# A nanobody interface on a DUF433 protein

The nanobody covers a surface of helices and loops on a DUF433 domain-containing protein from a Chloroflexota bacterium. This surface includes an acidic patch around a tyrosine, a histidine-bearing loop, and a stretch near the C-terminus.

Target sequence: MPSGNQRPEFLTEHPHIIRLQGVHGGRPIVRGTGVSVQTIVALFKQNVSPEQIVEDYDGDLTFAQVYDALSYYYDHPGEIDQYLEENRAALEQGWQPPVSS

Starting nanobody: QVQLVESGGGSVQAGGSLRLSCAASGTTTSIHVMGWFRQAPGKEREGVAALEVVEGGRYYADSVKGRFTVSLDNAKNTVYLQMNSLKPEDTALYYCAARRGFLGGWDRPEEYDYWGQGTQVTVSA

Here is the predicted structure of the unmutated complex.
């Protein structure tokens, strides 16, 4: 009988940040949540404060988790910035604006 | 919290096209996935398509691949479902849904936190 809880966790040096095989492409996430580091970073770069992020997630994220995700970013800016560029391209690939001509 | 409003439903002949819209309002910064589900009379609600609104991942049921396209207009917090080559089997009530986070299961209704009221799509032979 196979167990239902067999996703390997890969730890990072940041206590709240892990990777899960098959989740977000193996990209870093906040442990125990479905929220990726790159998402928190994207919000922060759009001038959404850590306080507002915590409030908007309505108990799904703590201050420690949000600040640890930002700390991960500043230890790995090239990695996360590459993910954000990949995201932008992926979102634009499917977007079709109203016909103007 | 988050409110979802669908539009664009209607009646069309087989082979036709429709474009559904889902406008999100409220605390939309916490939304990670927006998805489309449908329910035909006497059937279970099933996943049709979904979009990861940050990472751009797109997911489709096998029955709609190549015919339906999901897309996002970030400036309007609006997700679209372009439905082409429509078949009578596509007749259903279509729901928009949104969720705060993603650990897989794009097509599992129980994983979604917010739901619209639905818009009817009817495809006649």
């Amino acid at each position: 009988m196979p167990s239902g809880n067999q996703r390997p966790e890969f730890l990072t040096e940041h206590p709240h940040i892990i990777r899960l095989q098959g989740v977000h492409g193996g990209r870093p996430i906040v442990r125990g949540t479905g929220v990726s580091v790159q998402t928190i970073v994207a919000l922060f770069k759009q001038n959404v404060s850590p306080e507002q992020i915590v409030e908007d997630y309505d108990g799904d994220l703590t201050f420690a988790q949000v600040y640890d995700a930002l700390s991960y970013y500043y230890d790995h800016p090239g990695e996360i910035d590459q993910y954000l560029e990949e995201n932008r391209a992926a979102l634009e690939q499917g977007w079709q604006p109203p016909v103007s001509s | 919290q988050v409110q979802l409003v669908e539009s664009g439903g209607g009646s069309v002949q087989a082979g036709g096209s429709l474009r559904l819209s889902c406008a999100a309002s409220g605390t939309t910064t916490s939304i990670h996935v927006m998805g489309w589900f449908r329910q035909a009379p006497g059937k279970e609600r099933e996943g049709v398509a979904a979009l990861e609104v940050v990472e751009g991942g797109r997911y489709y049921a096998d029955s709609v691949k190549g015919r339906f396209t999901v897309s996002l207009d970030n400036a309007k917090n609006t997700v679209y479902l372009q439905m082409n080559s429509l078949k009578p089997e596509d007749t259903a009530l279509y729901y928009c849904a949104a969720r705060r986070g993603f650990l897989g299961g794009w097509d599992r209704p129980e994983e979604y936190d917010y739901w619209g009221q639905g818009t009817q799509v009817t495809v006649s032979a």

Numbering runs sequentially along each chain rather than following an antibody scheme. All structures and binding effects described here are computed, not measured.

At the start, the binder's CDR1 loop meets target Asp56 and Tyr57, CDR2 reaches target His24, Gln38 and the helix around Leu91, and CDR3 contacts target His24, Gly34 and Asp60. Each variant is made from, and compared with, the best design so far, called the parent.

## CDR2 and the CDR1 edge

The first variant swaps binder glutamate 52 to phenylalanine, at a CDR2 position that only grazes target Leu91. The swap is predicted to weaken binding greatly, and no reliable bound arrangement emerges. So faint a contact does not explain the loss, though a bulky ring may disturb the loop.

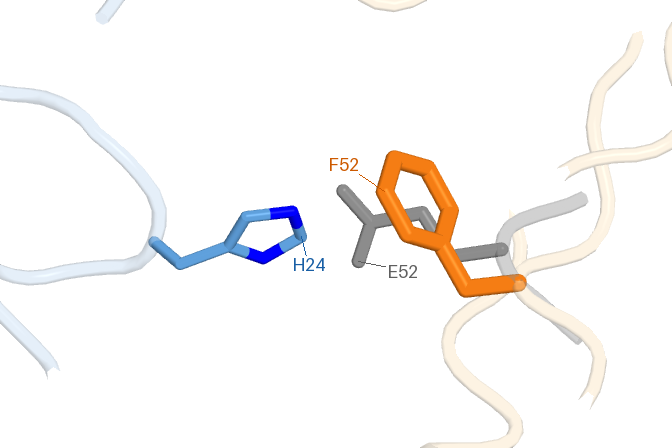
Glutamate 52 to phenylalanine, with the old side chain in gray, the new one in orange and target His24 in blue. Here and below, any dashes link polar atoms that lie close in one sampled model; the text follows the consensus of the predictions, so the two can differ.

In CDR1, threonine 29 to asparagine replaces a residue that rests against target Leu43 and hydrogen-bonds to Asp56. This is expected to help, and the variant becomes the parent. Binder Asn29 keeps those contacts and also lies against Asp56, suggesting that its longer amide side chain fits the acidic patch more closely.

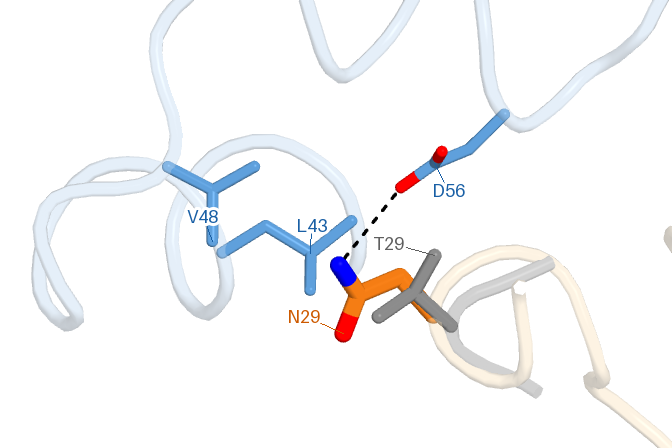
Threonine 29 to asparagine, beside target Leu43, Val48 and Asp56.

The next variant combines asparagine 29 to serine, glutamate 55 to aspartate and arginine 58 to methionine. In the parent, Asn29 meets target Leu43 and Asp56, Glu55 hydrogen-bonds to target His24 and Gln38 and touches Asn87, and Arg58 lies against target Gly94. Predicted binding is much weaker, and the nanobody cannot be placed with confidence. Shorter side chains at 29 and 55 may fail to reach their partners, but no single swap can be blamed.

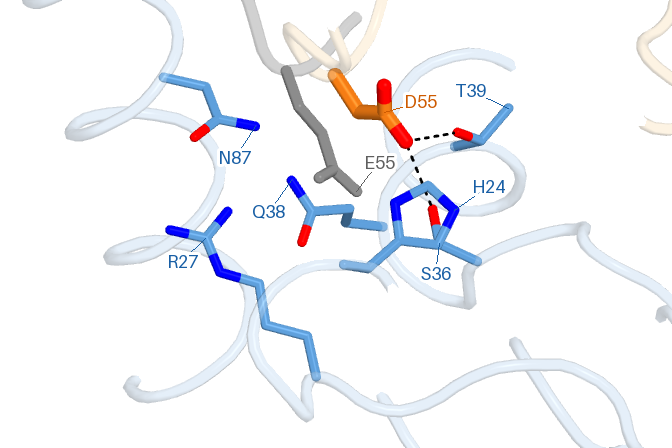
Glutamate 55 to aspartate, among target residues including His24, Gln38 and Asn87.

Histidine 32 to aspartate alters a CDR1 residue that, in this parent, only brushes target His24, Ser36 and Thr39. The swap is predicted to strengthen binding and is carried forward. Asp32 makes only glancing contact with target His24 and Gly34, while binder Leu103 gains contact with target Val23. A smaller residue may let the neighboring loops settle, although the direct contacts offer little explanation.

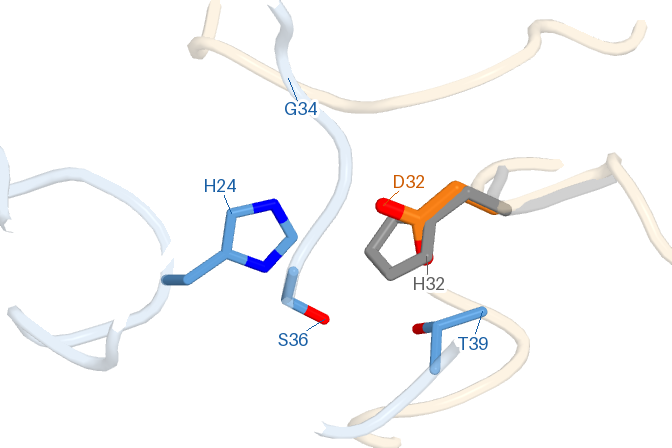
Histidine 32 to aspartate, with target His24, Gly34, Ser36 and Thr39.

Asparagine 29 to serine comes next with serine 30 to threonine and glycine 57 to serine. Binder Asn29 bonds to target Asp56 and touches Leu43, Ser30 bonds to the Asp56 backbone and touches target Tyr57, and Gly57 skims target Trp95 and Pro97. Together the swaps are expected to hurt. The hydrogen bonds from positions 29 and 30 disappear, binder Ser57 has no lasting contact, and binder Arg58 loses its bonds to the backbone of target Ala90 and Leu91. These lost polar contacts plausibly account for the decline.

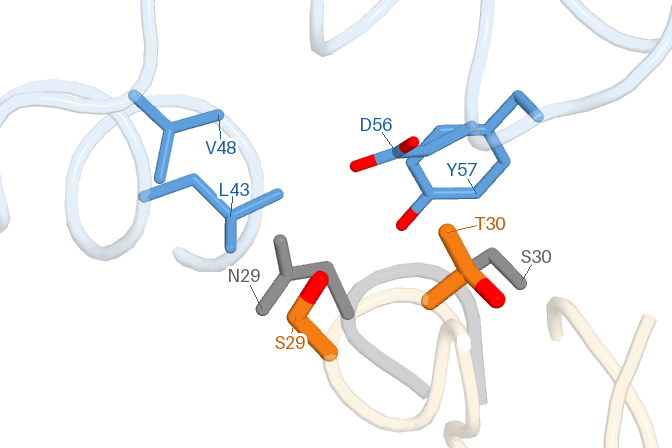
Asparagine 29 to serine and serine 30 to threonine, near target Leu43, Asp56 and Tyr57.

## CDR3 and its neighbors

Arginine 100 to threonine changes a CDR3 residue that lies against target Tyr57 and forms a salt bridge with Asp60. A large loss of binding is predicted, with no dependable model of the complex. Threonine is short and neutral, so it probably supplies neither the reach nor the charge that suits this acidic patch.

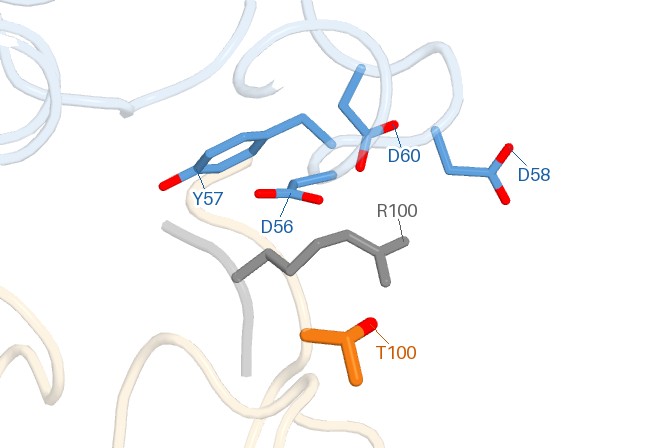
Arginine 100 to threonine, with target Asp56, Tyr57, Asp58 and Asp60.

Another variant joins glycine 57 to tyrosine, tyrosine 59 to leucine and leucine 103 to tyrosine. Binder Gly57 grazes target Trp95 and Pro97, Tyr59 rests on that proline, and Leu103 covers target Val23, Thr33 and Gly34. The combination is expected to hurt badly, and its binding geometry is uncertain. Crowding at the former glycine or loss of the ring against the proline could contribute, but the effects cannot be separated.

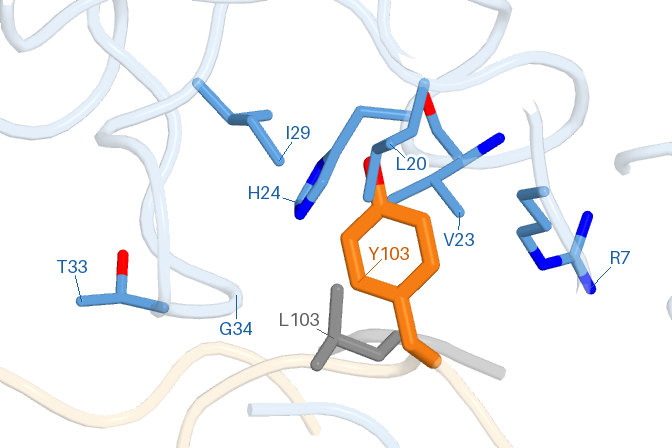
Leucine 103 to tyrosine, with the variant laid onto the parent's pose near target Val23, Thr33 and Gly34.

## CDR1 beside target Tyr57

Aspartate 32 to asparagine neutralizes a binder residue in light contact with target His24 and Gly34. Predicted binding is essentially unchanged, so the parent keeps aspartate. Asn32 forms a hydrogen bond to target Tyr57 without any net gain. The negative charge therefore seems unnecessary for the earlier improvement at this position.

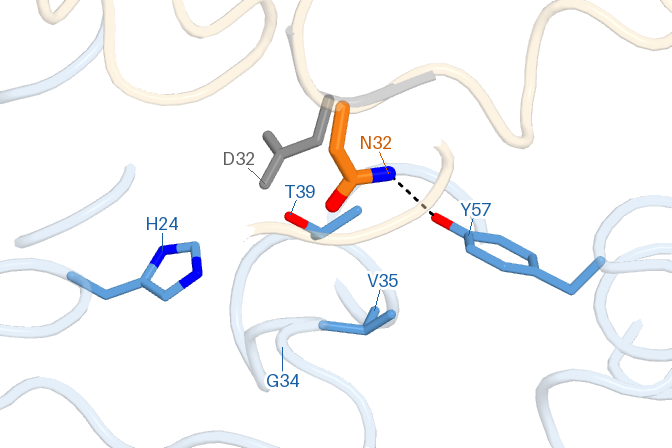
Aspartate 32 to asparagine, near target His24, Gly34 and Tyr57.

Serine 30 to asparagine enlarges the binder residue that bonds to the backbone of target Asp56 and sits against both Asp56 and Tyr57. This swap is predicted to weaken binding. The hydrogen bond survives, but binder positions 29 and 30 no longer fit closely against Asp56, and binder Arg100 and Leu103 lose their packing with target Asp60 and Val23, respectively. The larger side chain may nudge the nanobody out of place.

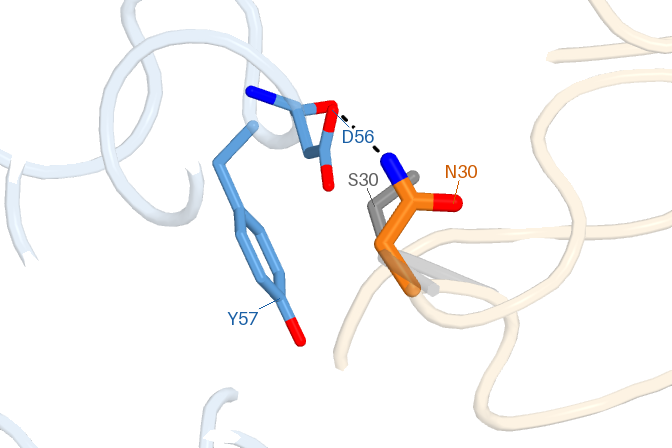
Serine 30 to asparagine, beside target Asp56 and Tyr57.

## CDR3 and the margins of the interface

Leucine 103 to phenylalanine puts a ring where the binder meets target Val23, Thr33 and Gly34. It is expected neither to help nor to hurt, and leucine stays. Phe103 retains these contacts and reaches target Leu20, so the site appears to accept a larger hydrophobic group without rewarding it.

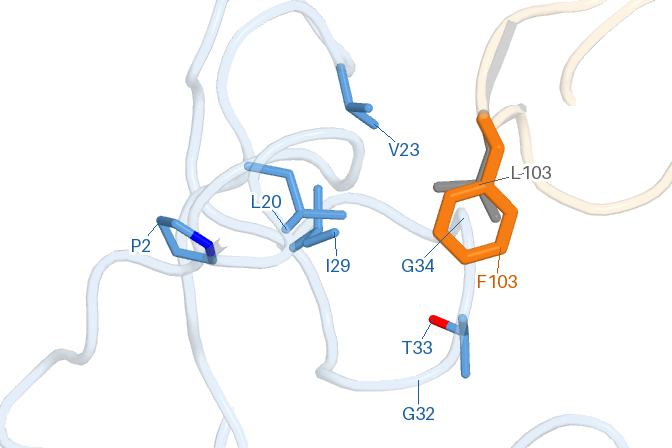
Leucine 103 to phenylalanine, among target residues including Leu20, Val23, Thr33 and Gly34.

Valine 53 to threonine in CDR2 is combined with arginine 99 to methionine and aspartate 113 to asparagine in CDR3. Binder Val53 just reaches target Leu91, and the other two have no persistent target contact. The set is predicted to strengthen binding, and all three swaps pass into the parent. Their own contacts are unchanged, but binder Arg100 gains a hydrogen bond to the backbone of target Tyr57, while binder Leu103 loses target Val23. The benefit is probably indirect, perhaps through loop shape, and cannot be assigned to one swap.

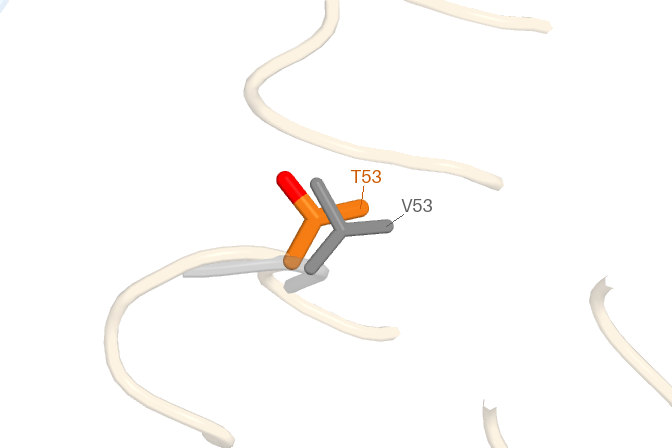
Valine 53 to threonine, with no target residue close enough to be drawn.

## CDR1 beside target Asp56

Asparagine 29 to threonine restores the starting residue where the binder touches target Leu43 and both contacts and hydrogen-bonds to Asp56. The reversal is expected to hurt. Thr29 keeps Leu43 and the hydrogen bond but loses the close fit against Asp56, supporting the idea that this fit is asparagine's advantage.

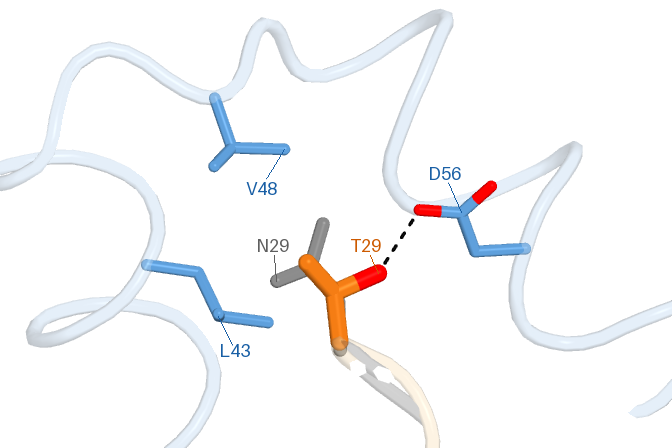
Asparagine 29 to threonine, with target Leu43, Val48 and Asp56.

Asparagine 29 to threonine is then joined by threonine 28 to isoleucine and threonine 53 to valine. Binder Asn29 holds target Leu43 and Asp56, Thr28 has no regular partner, and Thr53 brushes target Leu91. Binding is predicted to weaken sharply. Thr29 now keeps only Leu43, while contacts at 28 and 53 are unchanged. Binder Asp32 trades a hydrogen bond to target Tyr57, present in this parent, for one to His24. Binder Val54 loses target Thr39, and binder Arg58 loses its bond to target Leu91. The added swaps seem to spread the disturbance across CDR1 and CDR2.

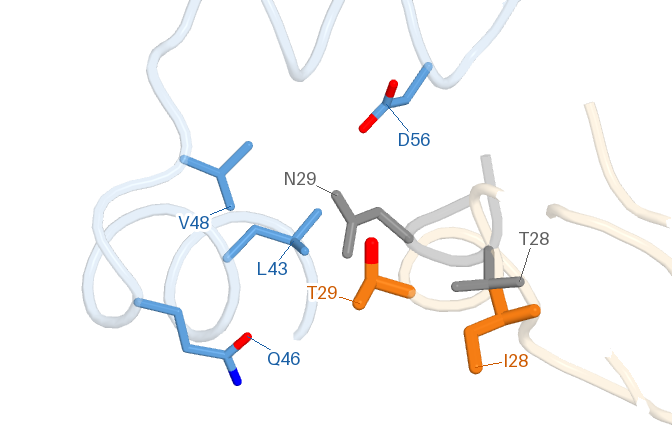
Asparagine 29 to threonine and threonine 28 to isoleucine, near target Leu43, Gln46, Val48 and Asp56.

## From target His24 to the acidic patch

Phenylalanine 102 to isoleucine alters a CDR3 residue whose backbone hydrogen-bonds to target His24 and to the backbone of Gly34. The swap is expected to hurt considerably. Ile102 keeps the Gly34 bond but merely touches His24. Binder Asp32 loses its bond to target Tyr57, binder Arg100 sits less closely on target Asp60, and target Trp95 shifts from framework Ser71 to Asn74. A side chain branched near the backbone may reshape the loop and tilt the nanobody.

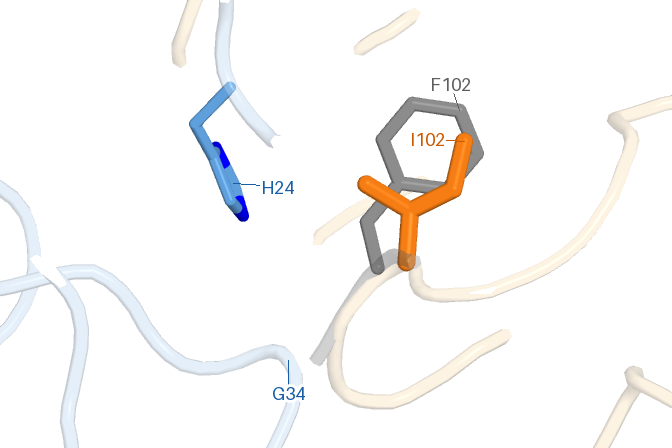
Phenylalanine 102 to isoleucine, beside target His24 and Gly34.

Isoleucine 31 to leucine changes a CDR1 residue with no sustained target contact. Predicted binding stays about level, and the parent is retained. Leu31 likewise finds no partner, and framework Ser71 loses target Trp95, which suggests that this peripheral contact matters little.

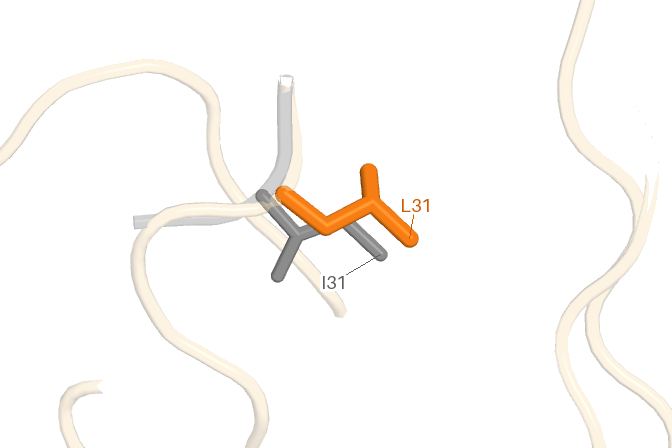
Isoleucine 31 to leucine, with no target residue near enough to show.

Threonine 27 to tyrosine, valine 54 to threonine and arginine 100 to histidine are made together. Binder Thr27 touches target Asp56, Val54 rests on target Thr39, and Arg100 bonds to the target's Tyr57 backbone and pairs with Asp60. This variant is predicted to weaken binding. Tyr27 still meets Asp56, but Thr54 makes only faint contacts. His100 touches Tyr57 without the backbone bond and replaces the salt bridge with a hydrogen bond. Reduced charge pairing and looser packing may both contribute.

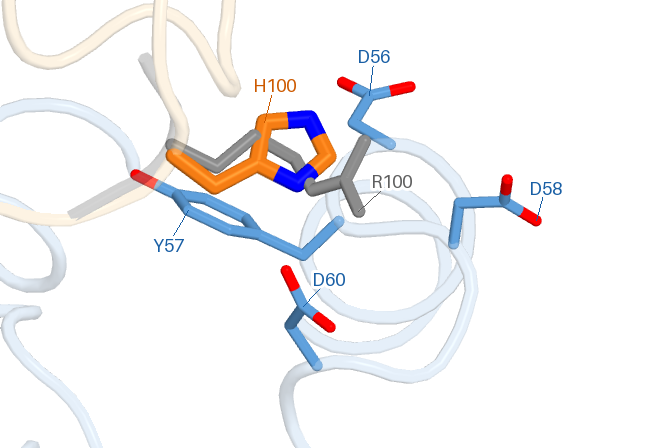
Arginine 100 to histidine, with target Asp56, Tyr57, Asp58 and Asp60.

Aspartate 32 to leucine replaces a binder residue that now leans on target Tyr57 and hydrogen-bonds to it. The change is expected to hurt. Leu32 instead contacts target Val35 and Thr39, binder Glu55 gains a bond to target Ser36, and binder Arg100 loses its close packing with target Asp60. The new hydrophobic contact apparently cannot make up for a small polar side chain beside Tyr57.

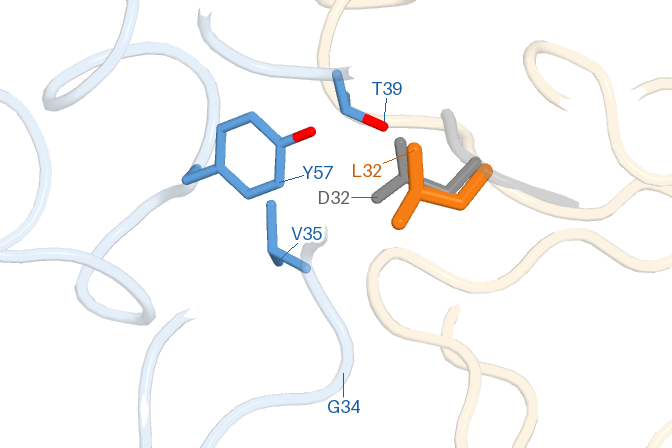
Aspartate 32 to leucine, near target Gly34, Val35, Thr39 and Tyr57.

## The whole interface

The best design carries threonine 29 to asparagine, histidine 32 to aspartate, valine 53 to threonine, arginine 99 to methionine and aspartate 113 to asparagine. It is predicted to bind far more strongly than the starting nanobody, with a confidently modelled interface.

Final nanobody: QVQLVESGGGSVQAGGSLRLSCAASGTTNSIDVMGWFRQAPGKEREGVAALETVEGGRYYADSVKGRFTVSLDNAKNTVYLQMNSLKPEDTALYYCAAMRGFLGGWDRPEEYNYWGQGTQVTVSA

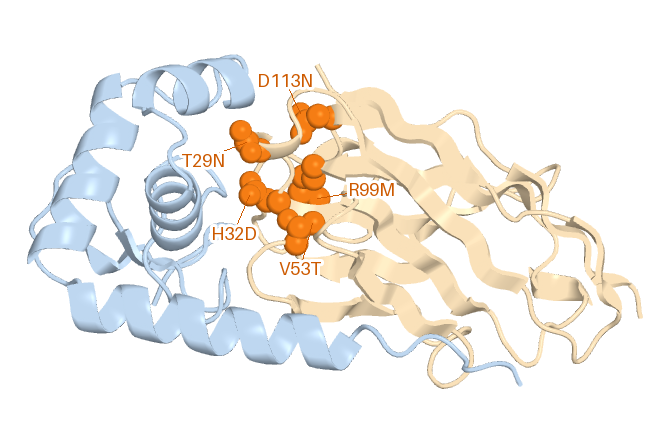
The final complex, with the target in pale blue, the binder in pale orange and side chains that differ from the start as orange spheres.

The predictions favor a binder that meets the target's Asp56, Tyr57 and Asp60 with well-sized polar groups: asparagine at 29, a small serine at 30, aspartate or asparagine at 32, and a long, positive arginine at 100. Along target His24 and Gly34, they favor phenylalanine at 102 and either leucine or phenylalanine at 103. Binder Val54, Glu55 and Arg58 supply the CDR2 contacts and appear worth keeping, although they are changed only in combinations. Binder Thr53, Met99 and Asn113 are favored as a set.

The predictions disfavor phenylalanine at 52, threonine at 29, a larger residue at 30, leucine at 32, a short neutral residue at 100 and isoleucine at 102. Overall, they reward preserving the fit of the polar contacts across all three loops more than adding hydrophobic surface.